# Mutating a nanobody against an Xcc1710-like domain

The surface this nanobody covers is made mostly of loops, with strands and helical turns at its edges, and it mixes hydrophobic side chains with polar groups and exposed backbone. It belongs to an Xcc1710-like domain-containing protein from Betaproteobacteria. Everything said here about binding comes from evaluating computed structures, so neither structures nor outcomes are measurements.

Target sequence: MKIASQDNPDILKISRVTSICVDVGEAQITQPFFLGVNHPVNSWIAAMEKITVDAIEQLPLEQYELLLLGTGSKYTVLENDCMGFLSNAIPFEVMTTVSACRTFNIVAGEGRKVLLAALIGSENKTQE

Starting nanobody: QVQLQESGGGLVQAGGSLRLSCAASGTILSTNSVGWYRQAPGKERELVAGIDQFDLITYADSVKGRFTISRDNAKNTVYLQMNSLKPEDTAVYYCAVHQPPGRGGRGFEEYWGQGTQVTVSS

Numbering is sequential along each chain, with no antibody scheme applied. Mutations are always in the binder, and each variant is compared with the template, meaning the best design so far.

At the start, the binder's CDR2, framework face and parts of CDR1 and CDR3 surround the target loop from Asn38 to Ser43. The framework also reaches the target's Asp10, Leu12 and Glu26, while CDR3 lies over its Gln58 to Gln63 stretch.

## G35R

Gly35, in CDR1, only grazes the target's Pro40. Replacing it with arginine is predicted to be severely damaging. The variant cannot be placed reliably on the target, probably because a long, charged side chain has no room where Pro40 approaches the binder.

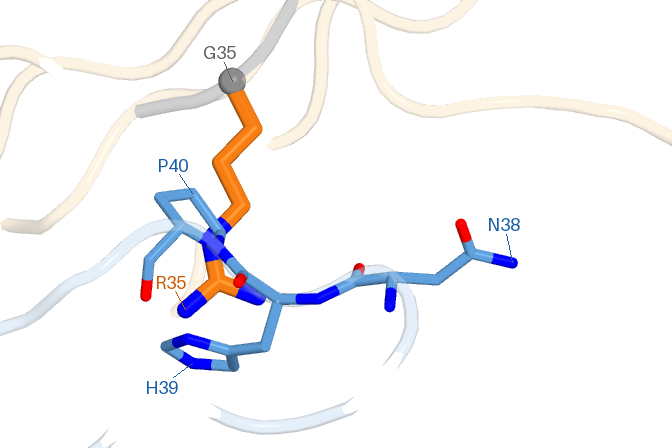
G35R overlaid on the template's pose near Asn38, His39 and Pro40, with the old side chain gray, the new one orange and target residues blue. The close-ups each come from a single predicted structure, whose polar contacts are dashed; the description keeps to bonds found in a majority of the models.

## T58V and R106Y

Thr58 in CDR2 rests against the target's Val41, and Arg106 in CDR3 brushes its Glu62. The pair comes out far behind in the prediction, with no dependable binding geometry. Valine is about the size of threonine but lacks the hydroxyl, which may matter here, although the tyrosine could equally be responsible.

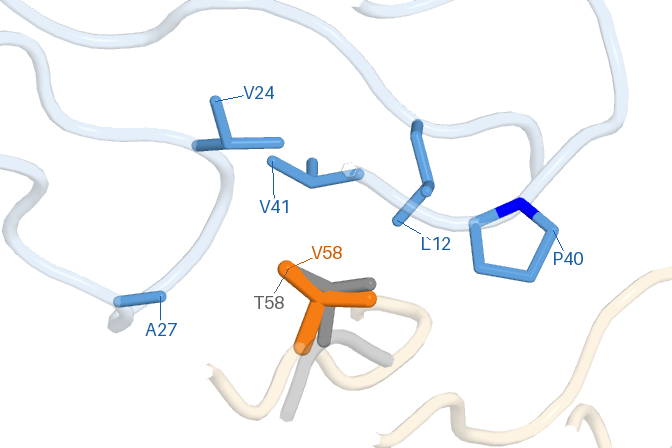
T58V with the target's Leu12, Pro40 and Val41.

## D52R and I57M

Both positions are in CDR2. Asp52 lies against the target's Asn42 and hydrogen bonds to both the side chain and backbone of Ser43, while Ile57 hardly reaches Ala27. Predicted affinity decreases sharply, and no trustworthy arrangement of the complex emerges. D52R is the likelier cause, since arginine cannot reproduce a short hydrogen-bond acceptor, but the two mutations are not separated.

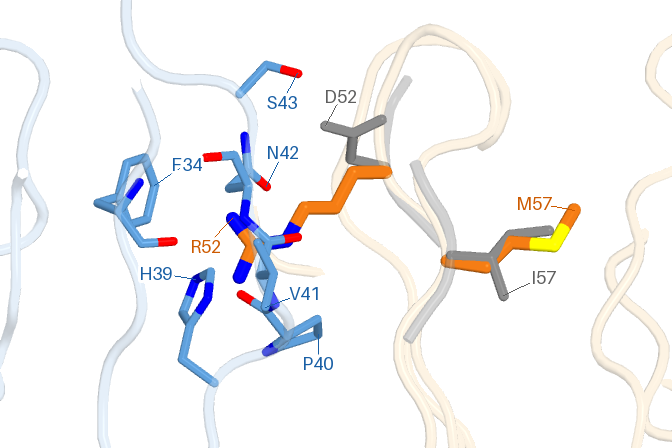
D52R and I57M overlaid on the template's pose, with target residues including Val41, Asn42 and Ser43.

## I57V and P101I

Ile57 has only its marginal contact with the target's Ala27, whereas Pro101 in CDR3 sits against Gln58, Leu59 and Pro60. This variant is predicted to destabilize the complex.

Val57 still skims Ala27, but Ile101 finds no consistent partner, and a new hydrogen bond from the binder's Phe108 backbone to the target's Gln63 apparently does not compensate. Proline restricts the backbone, so it may help hold CDR3 in a useful shape.

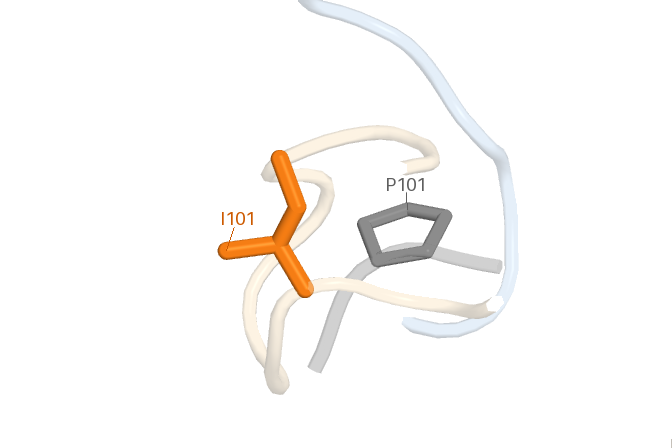
P101I with the old binder overlaid on the new pose, and no target residue near enough to draw.

## T58S

This mutation removes a methyl group from Thr58, beside the target's Val41, and keeps the hydroxyl. It is predicted to be advantageous and becomes the template.

Ser58 touches both Val41 and Leu12 on the target. The binder's Leu47 gains contact with Asn38 and His39, and its His98 forms a hydrogen bond to His39. Meanwhile, binder Asp52, Pro101 and Phe108 lose their packing with target Asn42, Pro60 and Gln63, respectively. The smaller side chain probably lets the central loop settle more closely against the framework.

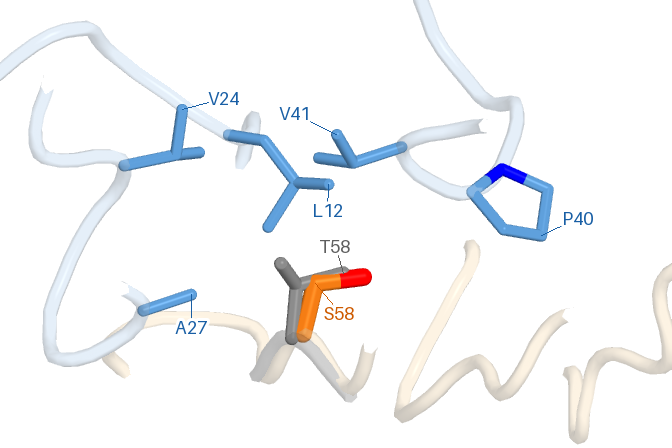
T58S with the target's Leu12, Pro40 and Val41.

## L56M and Y59P

In CDR2, Leu56 covers the target's Val41 and Asn42, and Tyr59 just reaches Leu12. The prediction puts this combination far behind the template.

Met56 contacts the target's Ile29, Val41 and Ser43, while Pro59 skims Leu12 and Glu26. The recently gained Leu47 contact with target Asn38 and His98 bond to target His39 both disappear. Proline may distort the binder's backbone next to Ser58, or methionine may fit less well than leucine.

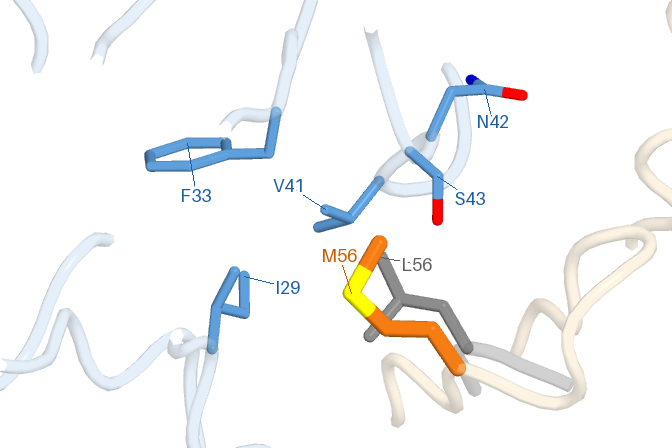
L56M with target residues including Ile29, Val41, Asn42 and Ser43.

## Y59S and F108W

Tyr59 is again only lightly in touch with the target's Leu12. Phe108 in CDR3 lies against Phe34 and Pro60, and its backbone hydrogen bonds to Gln63. Predicted affinity increases, so both mutations are carried forward.

Trp108 keeps the Phe34 and Pro60 contacts and hydrogen bonds to the target's Gln58 backbone, in place of the Gln63 bond. Ser59 remains peripheral. The binder's Asp52 regains its packing with Asn42 and its Gly65 backbone bonds to Glu26, while its Leu47 loses interactions with Asn38 and His39. Tryptophan plausibly suits this site by combining a broad ring with an NH donor, though Ser59 may share the credit.

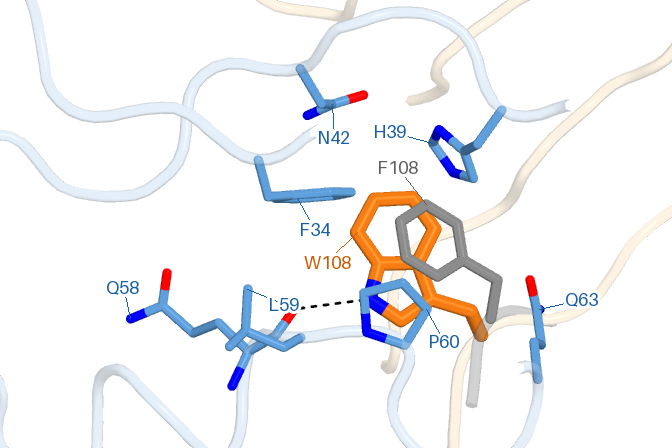
F108W with target residues including Phe34, Gln58, Pro60 and Gln63.

## V34P and L56Y

Val34 in CDR1 makes glancing contact with the target's Pro40, and Leu56 lies over Val41 and Asn42. Together the mutations are predicted to be highly damaging, leaving the binder's placement uncertain. Proline could disturb the strand leading out of CDR1, and tyrosine could be too bulky at position 56. Either might be enough.

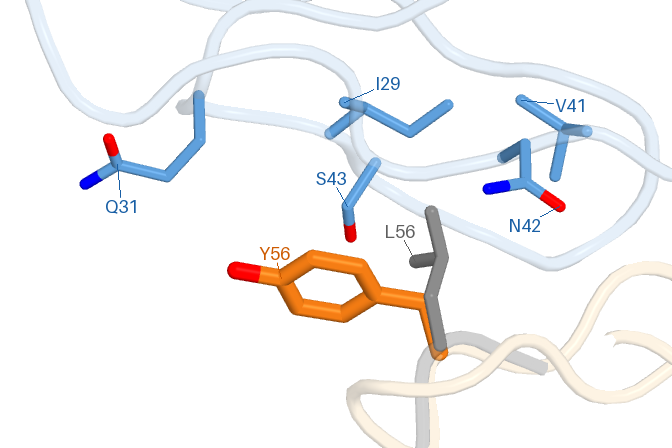
L56Y overlaid on the template's pose, with target residues including Ile29, Val41 and Asn42.

## G50D

Gly50, at the start of CDR2, is another faint contact for the target's Pro40. Aspartate here is predicted to destabilize the complex greatly, and no reliable pose is found. It likely crowds the proline and buries a charge against a nonpolar ring. A glycine with little contact can still matter for the space it leaves.

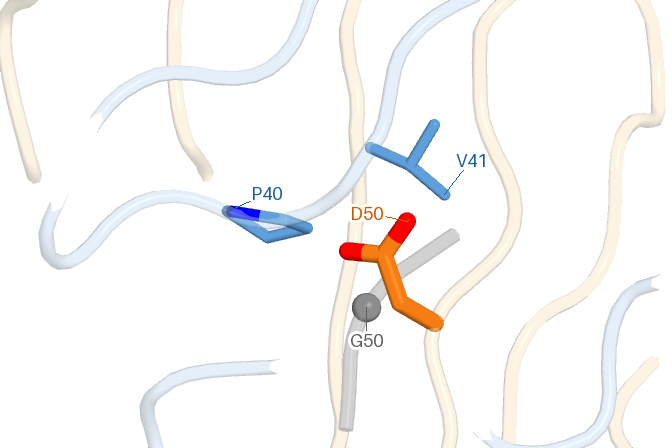
G50D with the target's Pro40 and Val41.

## I28T and F54Q

Ile28 in CDR1 has no lasting contact with the target, and Phe54 in CDR2 leans on its Ser43. The variant comes out ahead in the prediction and is the new template.

Thr28 also stays clear of the target, Gln54 keeps the Ser43 contact, and the bond from the binder's Gly65 to the target's Glu26 is lost. These contacts do not explain the gain. Polar side chains may simply suit these sites better, and neither mutation is tested alone.

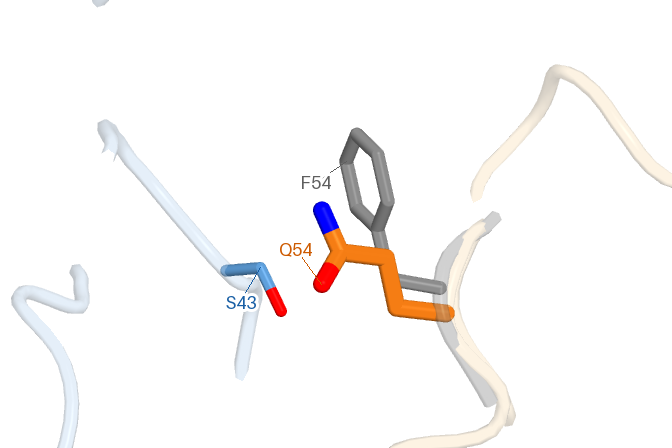
F54Q beside the target's Ser43.

## G35F

Gly35, close to the target's Pro40, now receives an aromatic ring. The result is a large decrease in predicted affinity.

Phe35 does contact His39 and Pro40, but the binder shifts. Its Leu47 and Ser58 meet the target's Ile11, and its Gln53 bonds to the Ser43 backbone. Its Tyr37 loses both packing and a hydrogen bond with Asn38, and Leu47 leaves Leu12. Taken with G35R, this suggests that bulk is the problem at position 35, whether charged or hydrophobic.

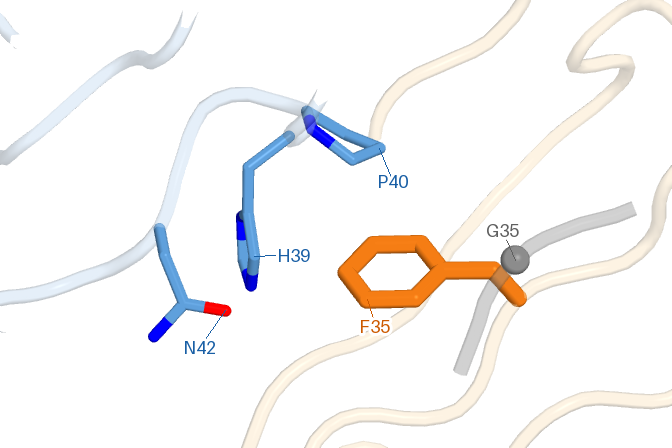
G35F with the target's His39, Pro40 and Asn42.

## D52Y and H98E

Asp52 holds the target's Asn42 and Ser43, and His98 in CDR3 rests on His39 and Pro40. This variant falls far behind in the prediction and has no well-defined placement. Both mutations alter contacts with the central loop, so the blame cannot be divided. Like arginine, tyrosine at 52 is probably too large to preserve the Ser43 hydrogen bonds.

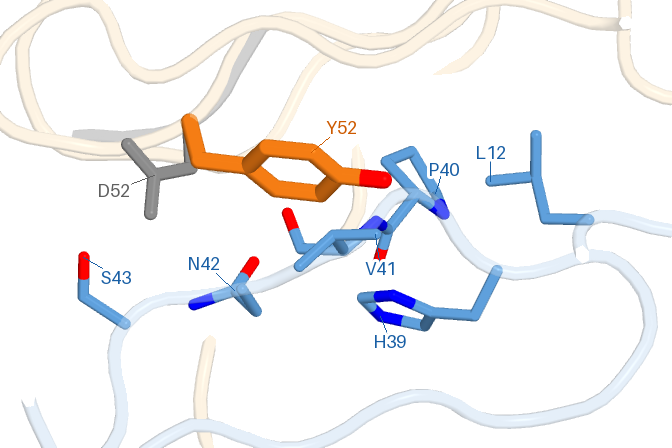
D52Y overlaid on the template's pose, with the target's Leu12 and His39 through Ser43.

## Q53L and P101K

In the current template, Gln53 in CDR2 hydrogen bonds to the target's Asn42, and Pro101 only brushes Glu57. The pair is predicted to be damaging.

Leu53 has no steady partner. Lys101 forms a salt bridge with the target's Glu62, the binder's Arg106 reaches Phe85, and its Leu47 backbone bonds to Asn38. These additions apparently fail to offset the lost Asn42 bond, the loss of proline's rigidity, or both.

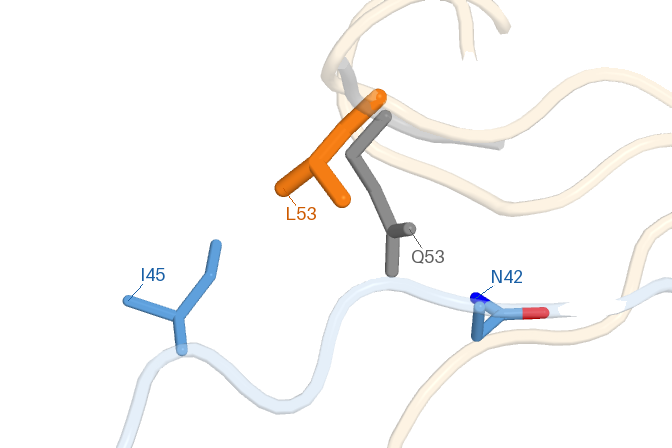
Q53L with the target's Asn42 and Ile45.

## S59R and E110I

Ser59 lies at the fringe of the target's Leu12, and Glu110 in CDR3 now scarcely meets Gln63. The mutations are predicted to be tolerated, with essentially no change, and the template stays as it is.

Arg59 lies against the target's Glu26 and forms a salt bridge with it, while Ile110 remains marginal. An exposed ion pair may gain little over contact with water, or the two mutations may cancel.

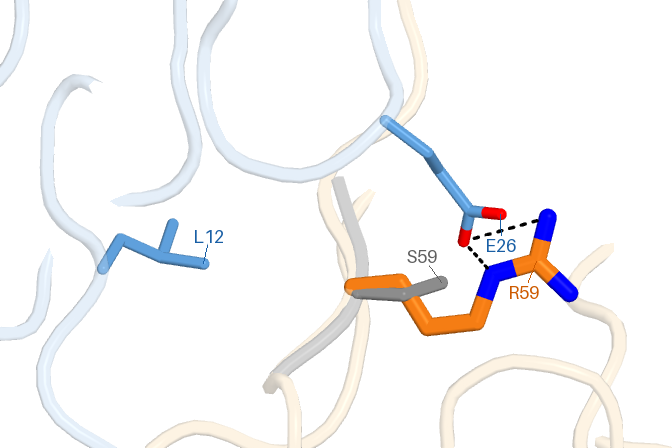
S59R with the target's Leu12 and Glu26.

## H98E and E110D

His98 sits against the target's His39 and Pro40, and Glu110 has its slight contact with Gln63. Predicted affinity drops steeply.

Glu98 touches His39 and hydrogen bonds to it but no longer covers Pro40, and Asp110 has no consistent contact. The binder's Leu47 gains interactions with Asn38 and His39, yet its Gln53 loses the Asn42 bond and its Ser58 leaves Leu12. Both variants containing H98E fare badly, which suggests that a ring suits this site better than a carboxylate, though the mutation is never isolated.

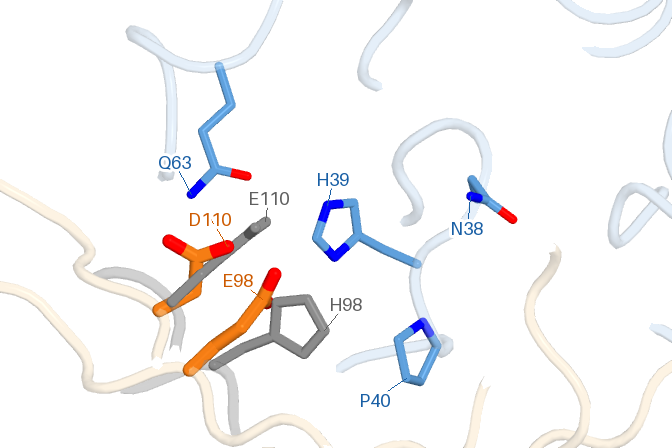
H98E and E110D with the target's Asn38, His39, Pro40 and Gln63.

## What this target wants from a binder

The best design carries I28T, F54Q, T58S, Y59S and F108W. It comes out far ahead of the starting nanobody in the prediction, and its interface is modelled with confidence.

Final nanobody: QVQLQESGGGLVQAGGSLRLSCAASGTTLSTNSVGWYRQAPGKERELVAGIDQQDLISSADSVKGRFTISRDNAKNTVYLQMNSLKPEDTAVYYCAVHQPPGRGGRGWEEYWGQGTQVTVSS

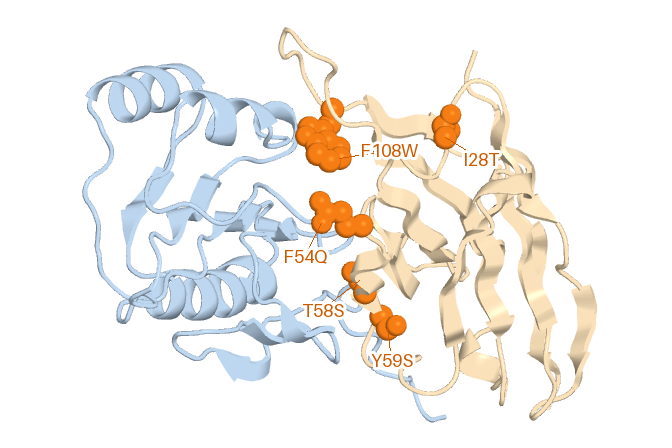
The final complex, with the target pale blue, the binder pale orange and side chains that differ from the start as orange spheres.

The predictions favor a close fit around the target's Asn38 to Ser43 loop. Its Pro40 appears to need the space left by binder Gly35 and Gly50, with Leu47 and the His98 ring alongside. The loop's polar groups take hydrogen bonds from the binder: Tyr37 to the Asn38 backbone, Ser33 and Gln53 to Asn42, and a short Asp52 to Ser43. At the target's Val41, the models favor Leu56 for packing and a small Ser58, which bonds to its backbone and is the only gain traced to a single mutation.

On the flanks, the preferred design sets Trp108 against the target's Phe34 and Pro60, with a bond to the Gln58 backbone. Framework residues Glu46, Ala60 and Ser62 meet the target's Asp10, and Lys64 meets Glu26. Polar residues suit binder positions 28 and 54, and position 59 accepts serine or arginine.

The predictions argue most clearly against bulk or charge in place of Gly35 and Gly50. With less certainty, because the mutations come in pairs, they disfavor large residues at 52, glutamate at 98, replacing Leu56 or Pro101, and new prolines at 34 or 59. Neither variant that adds a salt bridge at the rim improves predicted binding, so preserving the fit of the central loop comes first.